# Designing a minibinder against a Prochlorococcus alpha/beta hydrolase

The target is an alpha/beta hydrolase fold protein from Prochlorococcus.

Target sequence: MNQEEKKNIDTTNATKAYINEIRNQIIDNQASKLFEDLNWIQLENISSNKSDLFPTVITGKGKKILLIHGFDSCFLEYRRLIPILKKKNKLIIPDLYGFGFCPRSSGNKYGFKYLMKHLNSILNHFSNNQPIGVIGASMGGALALELARQNPKKVNKLLLLSPAGLGGKNPKIPWPFNHLGAFFLSRPFVRRGLCKQAFADPTNSVGPAEEQIASIHLKVPGWQSSLADFAADGGVSGCALPKPTQPLKIILGKYDRIIPKNEKEETYRNYNSNIEIALNSGHLPHLEEPKLVADAWGQLKK

Starting binder: MLFDFDFDDFDDDFFDDFSDIDFDDMDEEEEEAFAALFFKAFLRYSGDYDYDEDEDDDEALDKFLRRYSLF

A model of the two together, with the target as the first chain:
């Protein structure tokens, strides 16, 4: 076993140890319960360390739905939607490659290409001659579109939640801006501001529990460097077209302060007939109006 | 001033100034002030937002947060 392999095994185990330390300290009960369904799955040819395992919440029974979280987040983002959907569906909620509790082994690269490689591996792992529905939030919405385009037989329907990345291509963010940006993103005043901007009614929706969950993954080793590498790659953008062939709905929050105006306009231009407005939501309809989201999924035909 | 520069004039002295800054000794108010200057430089470089050099620090911060958080 060379030194790189030994170091990478330690990183995976360190993340598991961190989870064991914090899981009993989680304020939100629905979030805390999700760790009971956390699985560590093996995926071929994803990480430079072949021993890496990938954290994935798997719960419920029925038709399969893949839930894709957004930028700088984790599977806990779906804590409000999961209890509703799992009653009739088998849910698969991976942490995205380079995000959440995923291992950040030495030699790994991060960016849109690697996110798609990981998501295709997840899809293939769980696609057992039955198609899978996909729900994607924010950056996960653009990823869901791309995944559906690449897999017309394996993905049978889509629901996008305040999708980000449906505008034009983002420029790459070179050193030192990529690292300084990630550093400032870690600052408590920035994270509090993002929480408050994301919700329609932050006074009543954002408290210690939401702030804890928004930052719970920051202590995972490699968080800052993986985000910096992702930013240097240009992130996830330019994903609006071509339209996928599958049934598709998009939920946009009426009070979304996160998606830029010009990107919202492009989404309307390309997907107007697919859009439903969540009248009481900001950027996070799956947290703010989870029943509306679940109903929209149930109404969406194959 | 540290942020009165052209991106083409990015030199070793700018990075030396960053390495001289002790982020561990900054209080939150100092971090916010420094962050605002950085965010304006960042938005000017990115060029893909509705950048306005006359925008105040709070507007620059908001645009940075939205830009970086949507990667």
């Amino acid at each position: 076993m060379n030194q790189e392999e030994k170091k990478n095994i330690d990183t995976t185990n360190a993340t598991k140890a961190y989870i064991n330390e914090i899981r009993n300290q989680i304020i939100d009960n629905q979030a805390s319960k999700l760790f009971e369904d956390l699985n560590w799955i093996q995926l071929e040819n994803i990480s430079s360390n072949k021993s890496d395992l990938f954290p994935t919440v798997i719960t419920g029974k029925g038709k399969k739905i893949l839930l894709i979280h957004g930028f700088d987040s984790c599977f806990l983002e779906y804590r409000r939607l999961i209890p509703i959907l799992k009653k009739k569906n088998k849910l698969i909620i991976p942490d995205l490659y380079g995000f959440g509790f995923c291992p950040r082994s030495s030699g790994n690269k991060y960016g849109f290409k690697y996110l798609m490689k990981h998501l295709n591996s997840i899809l293939n792992h769980f696609s057992n001659n039955q198609p899978i529905g996909v729900i994607g939030a924010s950056m996960g919405g653009a990823l869901a579109l791309e995944l559906a385009r690449q897999n017309p037989k394996k993905v049978n329907k889509l629901l996008l939640l305040s999708p980000a990345g449906l505008g034009g291509k983002n420029p790459k963010i070179p050193w030192p801006f990529n690292h300084l940006g990630a550093f400032f993103l870690s600052r408590p005043f920035v994270r509090r501001g993002l929480c408050k901007q994301a919700f329609a009614d932050p006074t009543n929706s954002v408290g210690p529990a939401e702030e804890q969950i928004a930052s719970i993954h920051l202590k995972v080793p490699g968080w800052q460097s993986s985000l910096a590498d992702f930013a240097a790659d240009g992130g996830v953008s330019g994903c609006a077209l071509p339209k996928p062939t599958q049934p598709l709905k998009i939920i946009l929050g009426k009070y979304d302060r996160i998606i830029p105006k010009n990107e919202k306009e492009e989404t309307y231009r390309n997907y107007n007939s697919n859009i439903e407005i969540a009248l009481n939501s900001g950027h996070l309809p799956h947290l703010e109006e989870p029943k509306l989201v679940a109903d929209a999924w149930g109404q969406l035909k194959k | 001033m540290l942020f009165d520069f052209d991106f083409d004039d990015f030199d070793d002295d700018f990075f030396d100034d960053f390495s001289d800054i002790d982020f561990d000794d900054m209080d939150e108010e100092e971090e916010e002030a420094f962050a605002a200057l950085f965010f304006k430089a960042f938005l000017r470089y990115s060029g893909d937002y509705d950048y306005d050099e006359d925008e105040d620090d709070d507007e620059a911060l908001d645009k940075f947060l939205r830009r970086y958080s949507l990667f």

All structures here are modeled, so every effect on binding is a prediction rather than a measurement.

## F38L/F42I

The starting binder has no reliable placement on the target, and so no assignable contacts. What happens when F38 and F42, in its second helix, become leucine and isoleucine?

The candidate is expected to be a weaker binder. It too lacks a reliable placement, though the lost aromatic surface may matter.

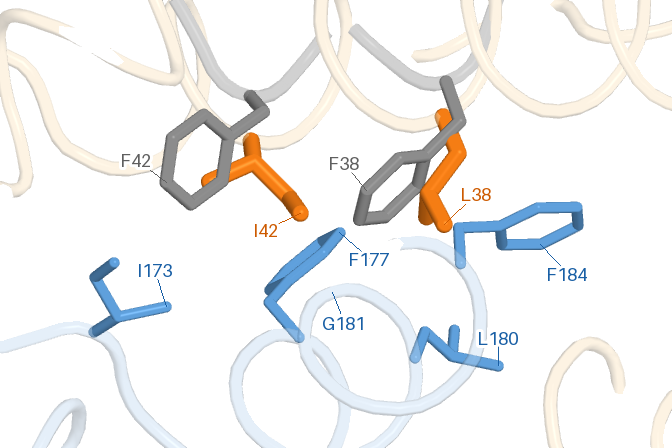
F38L/F42I, with old side chains in gray, new ones in orange, and target I173, F177, L180, G181 and F184 in blue. Throughout, dashed lines are the polar contacts of just the one model drawn; the text goes by what most predictions agree on, which may be fewer bonds.

## E28K/F64E

What if E28K reverses a charge in the binder's second helix while F64E puts an acid in the third?

Weaker binding is expected. No dependable binding mode emerges, so contacts cannot explain the loss.

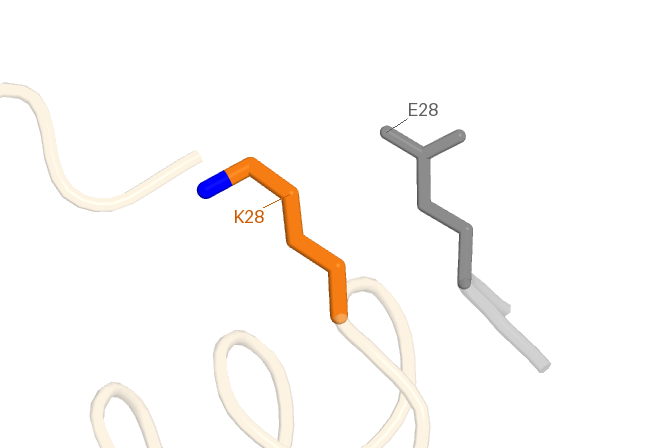
E28K, with the old binder laid onto the new pose and no target residue close enough to draw.

## Y68E/F71I

How does the binder fare with glutamate replacing Y68 in its third helix and isoleucine replacing its terminal F71?

It is expected to bind more weakly. Its placement remains uncertain, and the loss of either ring could be responsible.

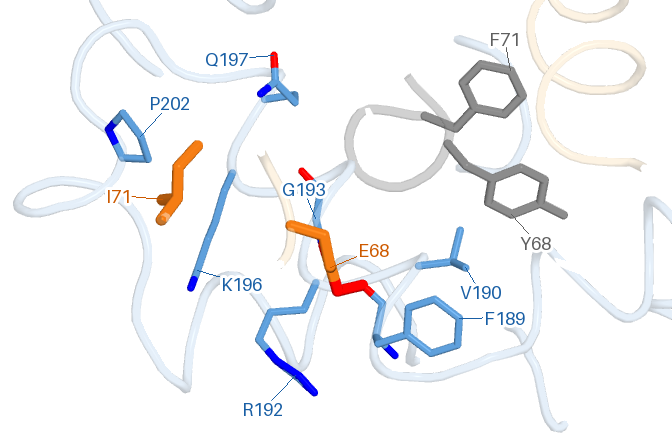
Y68E/F71I near target F189, V190, R192 and Q197, with the old binder laid onto the new pose.

## L61V

Does shortening the binder's third-helix L61 to valine matter?

Expected binding stays about the same, with no trustworthy contacts to interpret. The starting design remains the current lead.

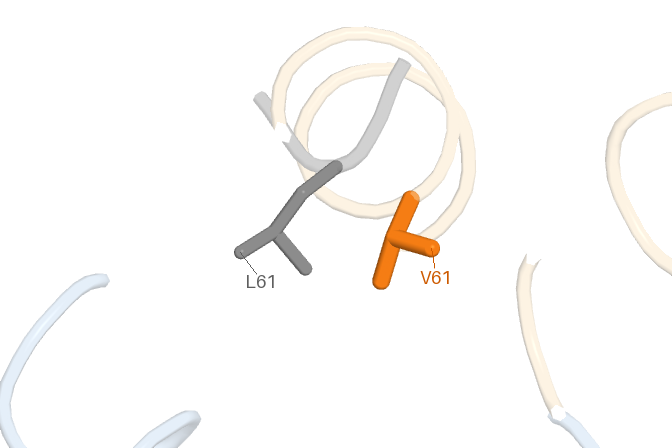
L61V, with no target residue close enough to draw.

## R66L/F71D

What follows when the binder's third-helix R66 becomes leucine and its terminal F71 becomes aspartate?

A weaker binder is expected, again without a settled position. Both changes make an acidic chain more negative, but the cause is unclear.

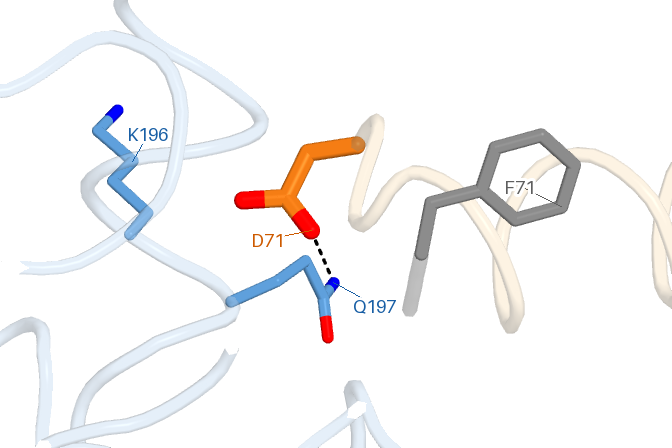
F71D near target K196 and Q197, with the old binder laid onto the new pose.

## F42M

What does a flexible methionine do in place of F42 in the binder's second helix?

This candidate is expected to be a weaker binder. It has no reliable contacts, but the single change suggests a preference for the ring, consistent with F38L/F42I.

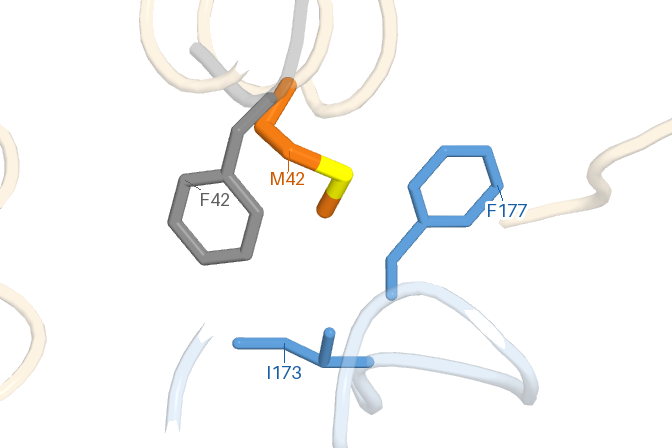
F42M beside target I173 and F177.

## E32D/Y68R

What if the binder's second-helix E32 shortens to aspartate and its third-helix Y68 becomes arginine?

The pair is expected to weaken binding, and placement stays unresolved. As with Y68E, charge at position 68 may be unwelcome, though neither change is tested alone.

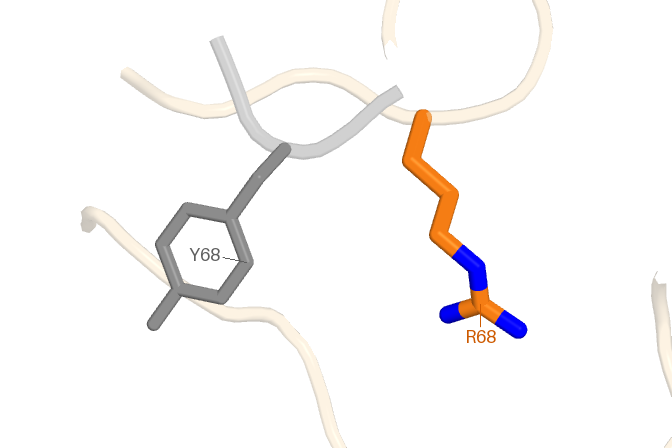
Y68R, with the old binder laid onto the new pose and no target residue close enough to draw.

## F15Y

Still working from the unplaced starting design, what comes of adding a hydroxyl to F15 in its first helix?

The candidate is expected to be a far stronger binder and becomes the current lead. It now adopts a well-defined position, with Y15 against target W175. Tyrosine may suit a partly exposed site, keeping aromatic packing while offering water a polar tip, but that contact hardly explains so large a gain.

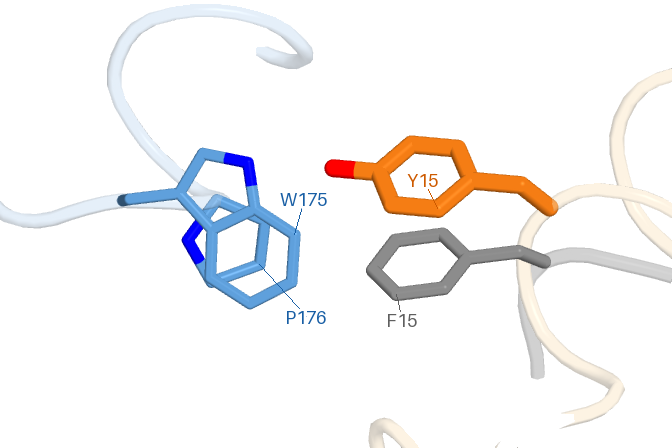
F15Y beside target W175 and P176, with the old binder laid onto the new pose.

## F10V/A41Y

Binder F10, in a loop, rests on target P176 and F177, while second-helix A41 only grazes F177. What if the first shrinks to valine and the second grows to tyrosine?

Far weaker binding is expected, and the defined placement disappears. Valine may leave the nonpolar patch uncovered, or tyrosine may crowd F177.

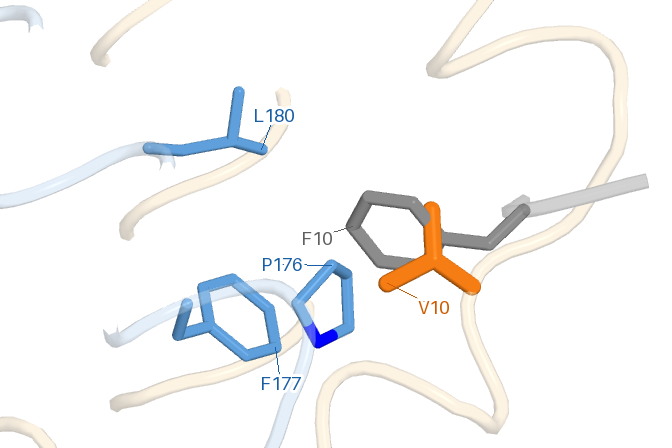
F10V near target P176, F177 and L180, with the variant laid onto the earlier design's pose.

## F64Y/Y68W

In the binder's third helix, F64 touches target G181. Y68 lies against target I173, G181, A182, L185 and A231 and hydrogen-bonds to the backbone of N178 and A182. How do tyrosine at 64 and tryptophan at 68 compare?

Together they are expected to make a stronger binder, the new current lead. Y64 keeps its packing and hydrogen-bonds to the backbone of target G181 and L185. W68 gives up the old hydrogen bonds and I173 but reaches target F71 and L227, perhaps filling a hydrophobic pocket more fully. Neither change can take sole credit.

Elsewhere, binder D24 gains a salt bridge to target R187, binder L70 a backbone hydrogen bond to N170, and binder F71 contact with G234. Binder D62 loses a hydrogen bond to Q197.

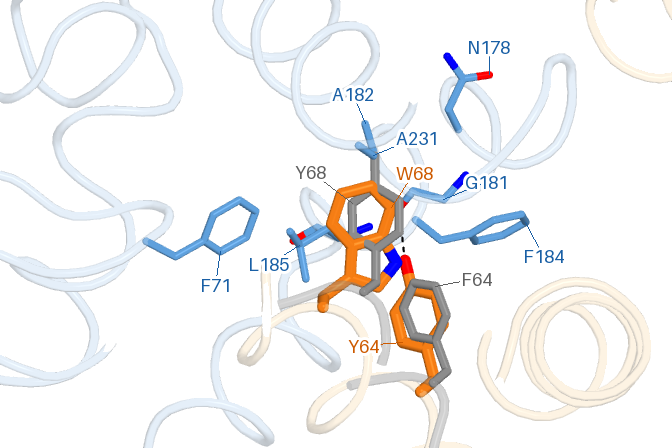
F64Y/Y68W among target F71, N178, G181, A182, L185 and A231.

## F34M/A35P

In the binder's second helix, F34 leans on target F184, and A35 on both F184 and F189. What is the effect of methionine and proline here?

The result is expected to be a far weaker binder, with no dependable placement. Proline lacks the amide hydrogen that helices rely on and may distort this one, although losing the F34 ring could also contribute.

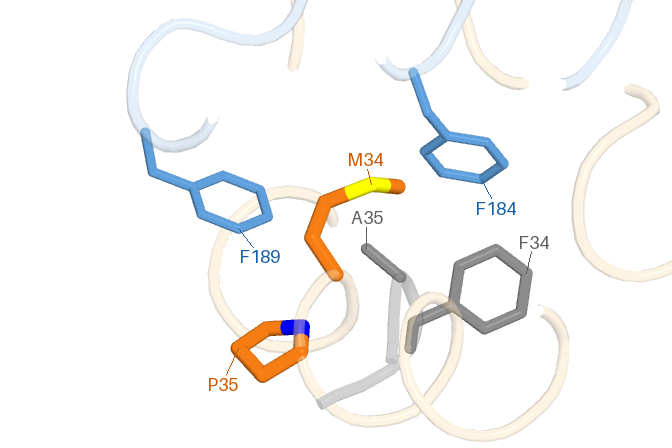
F34M/A35P near target F184 and F189, with the variant laid onto the earlier design's pose.

## E32Q/R67L

The binder's second-helix E32 touches target F189, and its third-helix R67 touches target P171. Does removing both charges matter?

Binding is expected to be essentially unchanged, so the current lead stays. Q32 still meets F189, while L67 makes no lasting contact. Neither old residue forms a salt bridge with the target, which may explain the tolerance.

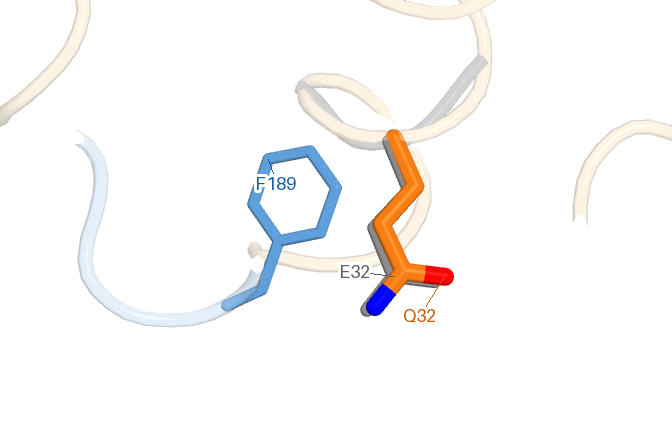
E32Q beside target F189.

## Y64F/F71L

Binder Y64 touches target G181 and hydrogen-bonds to the backbone of G181 and L185. The binder's terminal F71 sits among target F71, I173, F230, A231, G234 and G235, with a main-chain hydrogen bond to V236. What if position 64 reverts to phenylalanine and 71 becomes leucine?

A stronger binder is expected, and this becomes the current lead. F64 loses the hydrogen bonds but still touches G181, while L71 keeps every partner except G234. Binder R66 gains a hydrogen bond to the backbone of target R257. Binder R67 and W68 now reach target I173, though W68 leaves L185.

Leucine may let the chain's end settle more closely, but the two effects cannot be separated. The Y64 hydrogen bonds appear dispensable.

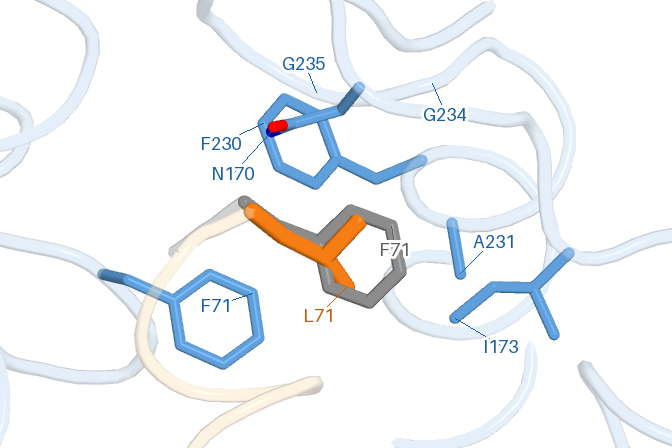
Binder F71L among target F71, I173, F230, A231, G234 and G235.

## L70S

At the end of the binder's third helix, L70 nestles against target I258, I259 and P260, and its backbone hydrogen-bonds to N170. How does a small, polar serine fare?

It is expected to bind about as well, and the current lead keeps leucine. S70 retains only the backbone bond. Binder D48, L65 and R66 also lose their respective contacts with target P171, V190 and R257. The contacts do not explain why these losses cost so little.

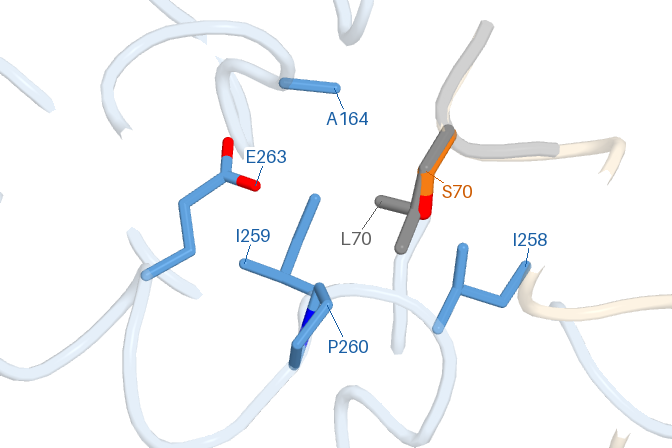
L70S near target A164, I258, I259, P260 and E263.

## F38M

The binder's second-helix F38 fits against target F177, L180, G181 and F184. What happens with methionine in its place?

This single change is expected to give a far weaker binder, and the placement becomes uncertain. A flat, rigid ring probably covers the surface over G181 in a way a flexible chain cannot, consistent with F38L/F42I.

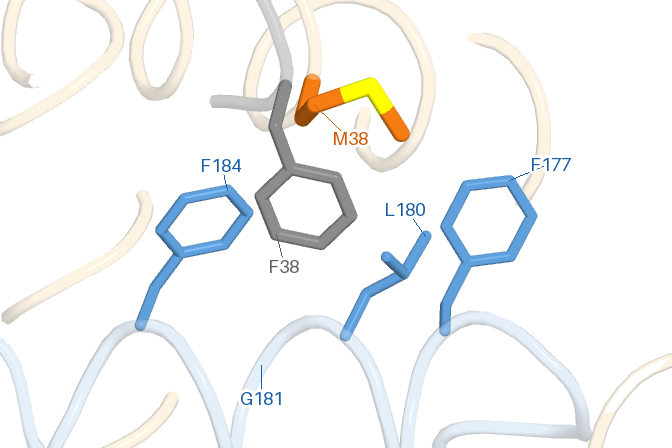
F38M beside target F177, L180, G181 and F184.

## What this target wants from a binder

The best design by predicted binding carries F15Y/Y68W/F71L. It is expected to be a far stronger binder than the start, and its interface is modeled with confidence.

Final sequence: MLFDFDFDDFDDDFYDDFSDIDFDDMDEEEEEAFAALFFKAFLRYSGDYDYDEDEDDDEALDKFLRRWSLL

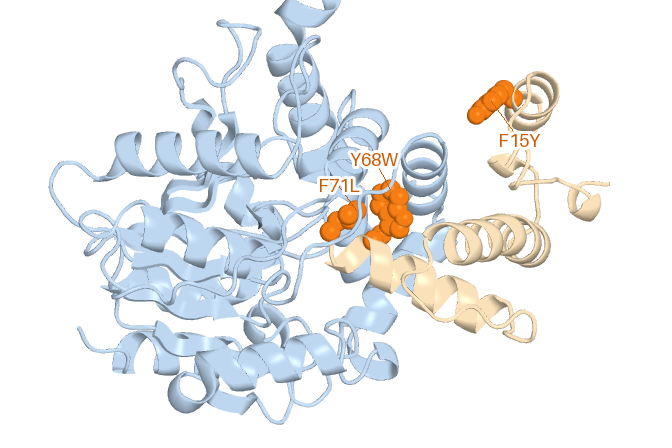
The final complex, with the target in pale blue, the binder in pale orange and side chains that differ from the start as orange spheres.

The predictions favor a broad aromatic face over the target's largely hydrophobic stretch from I173 to F189. The clearest evidence supports tyrosine at binder position 15, against target W175, and phenylalanine at 38, against F177, L180, G181 and F184. Phenylalanine is also preferred to methionine at 42.

Paired changes give more tentative support to binder F10, F34 and the small A35 and A41, and to W68 and L71 near target I173 and A231. In the final model, binder D24 and E31 add salt bridges to target R187, and binder E28 to R192. Binder positions 32, 67 and 70 tolerate the changes tried, so not every contact is essential.

The predictions disfavor exchanging the central rings for aliphatic or flexible side chains. Less certainly, they also argue against proline at binder position 35, bulk at 41, and charge at 64, 68 or 71.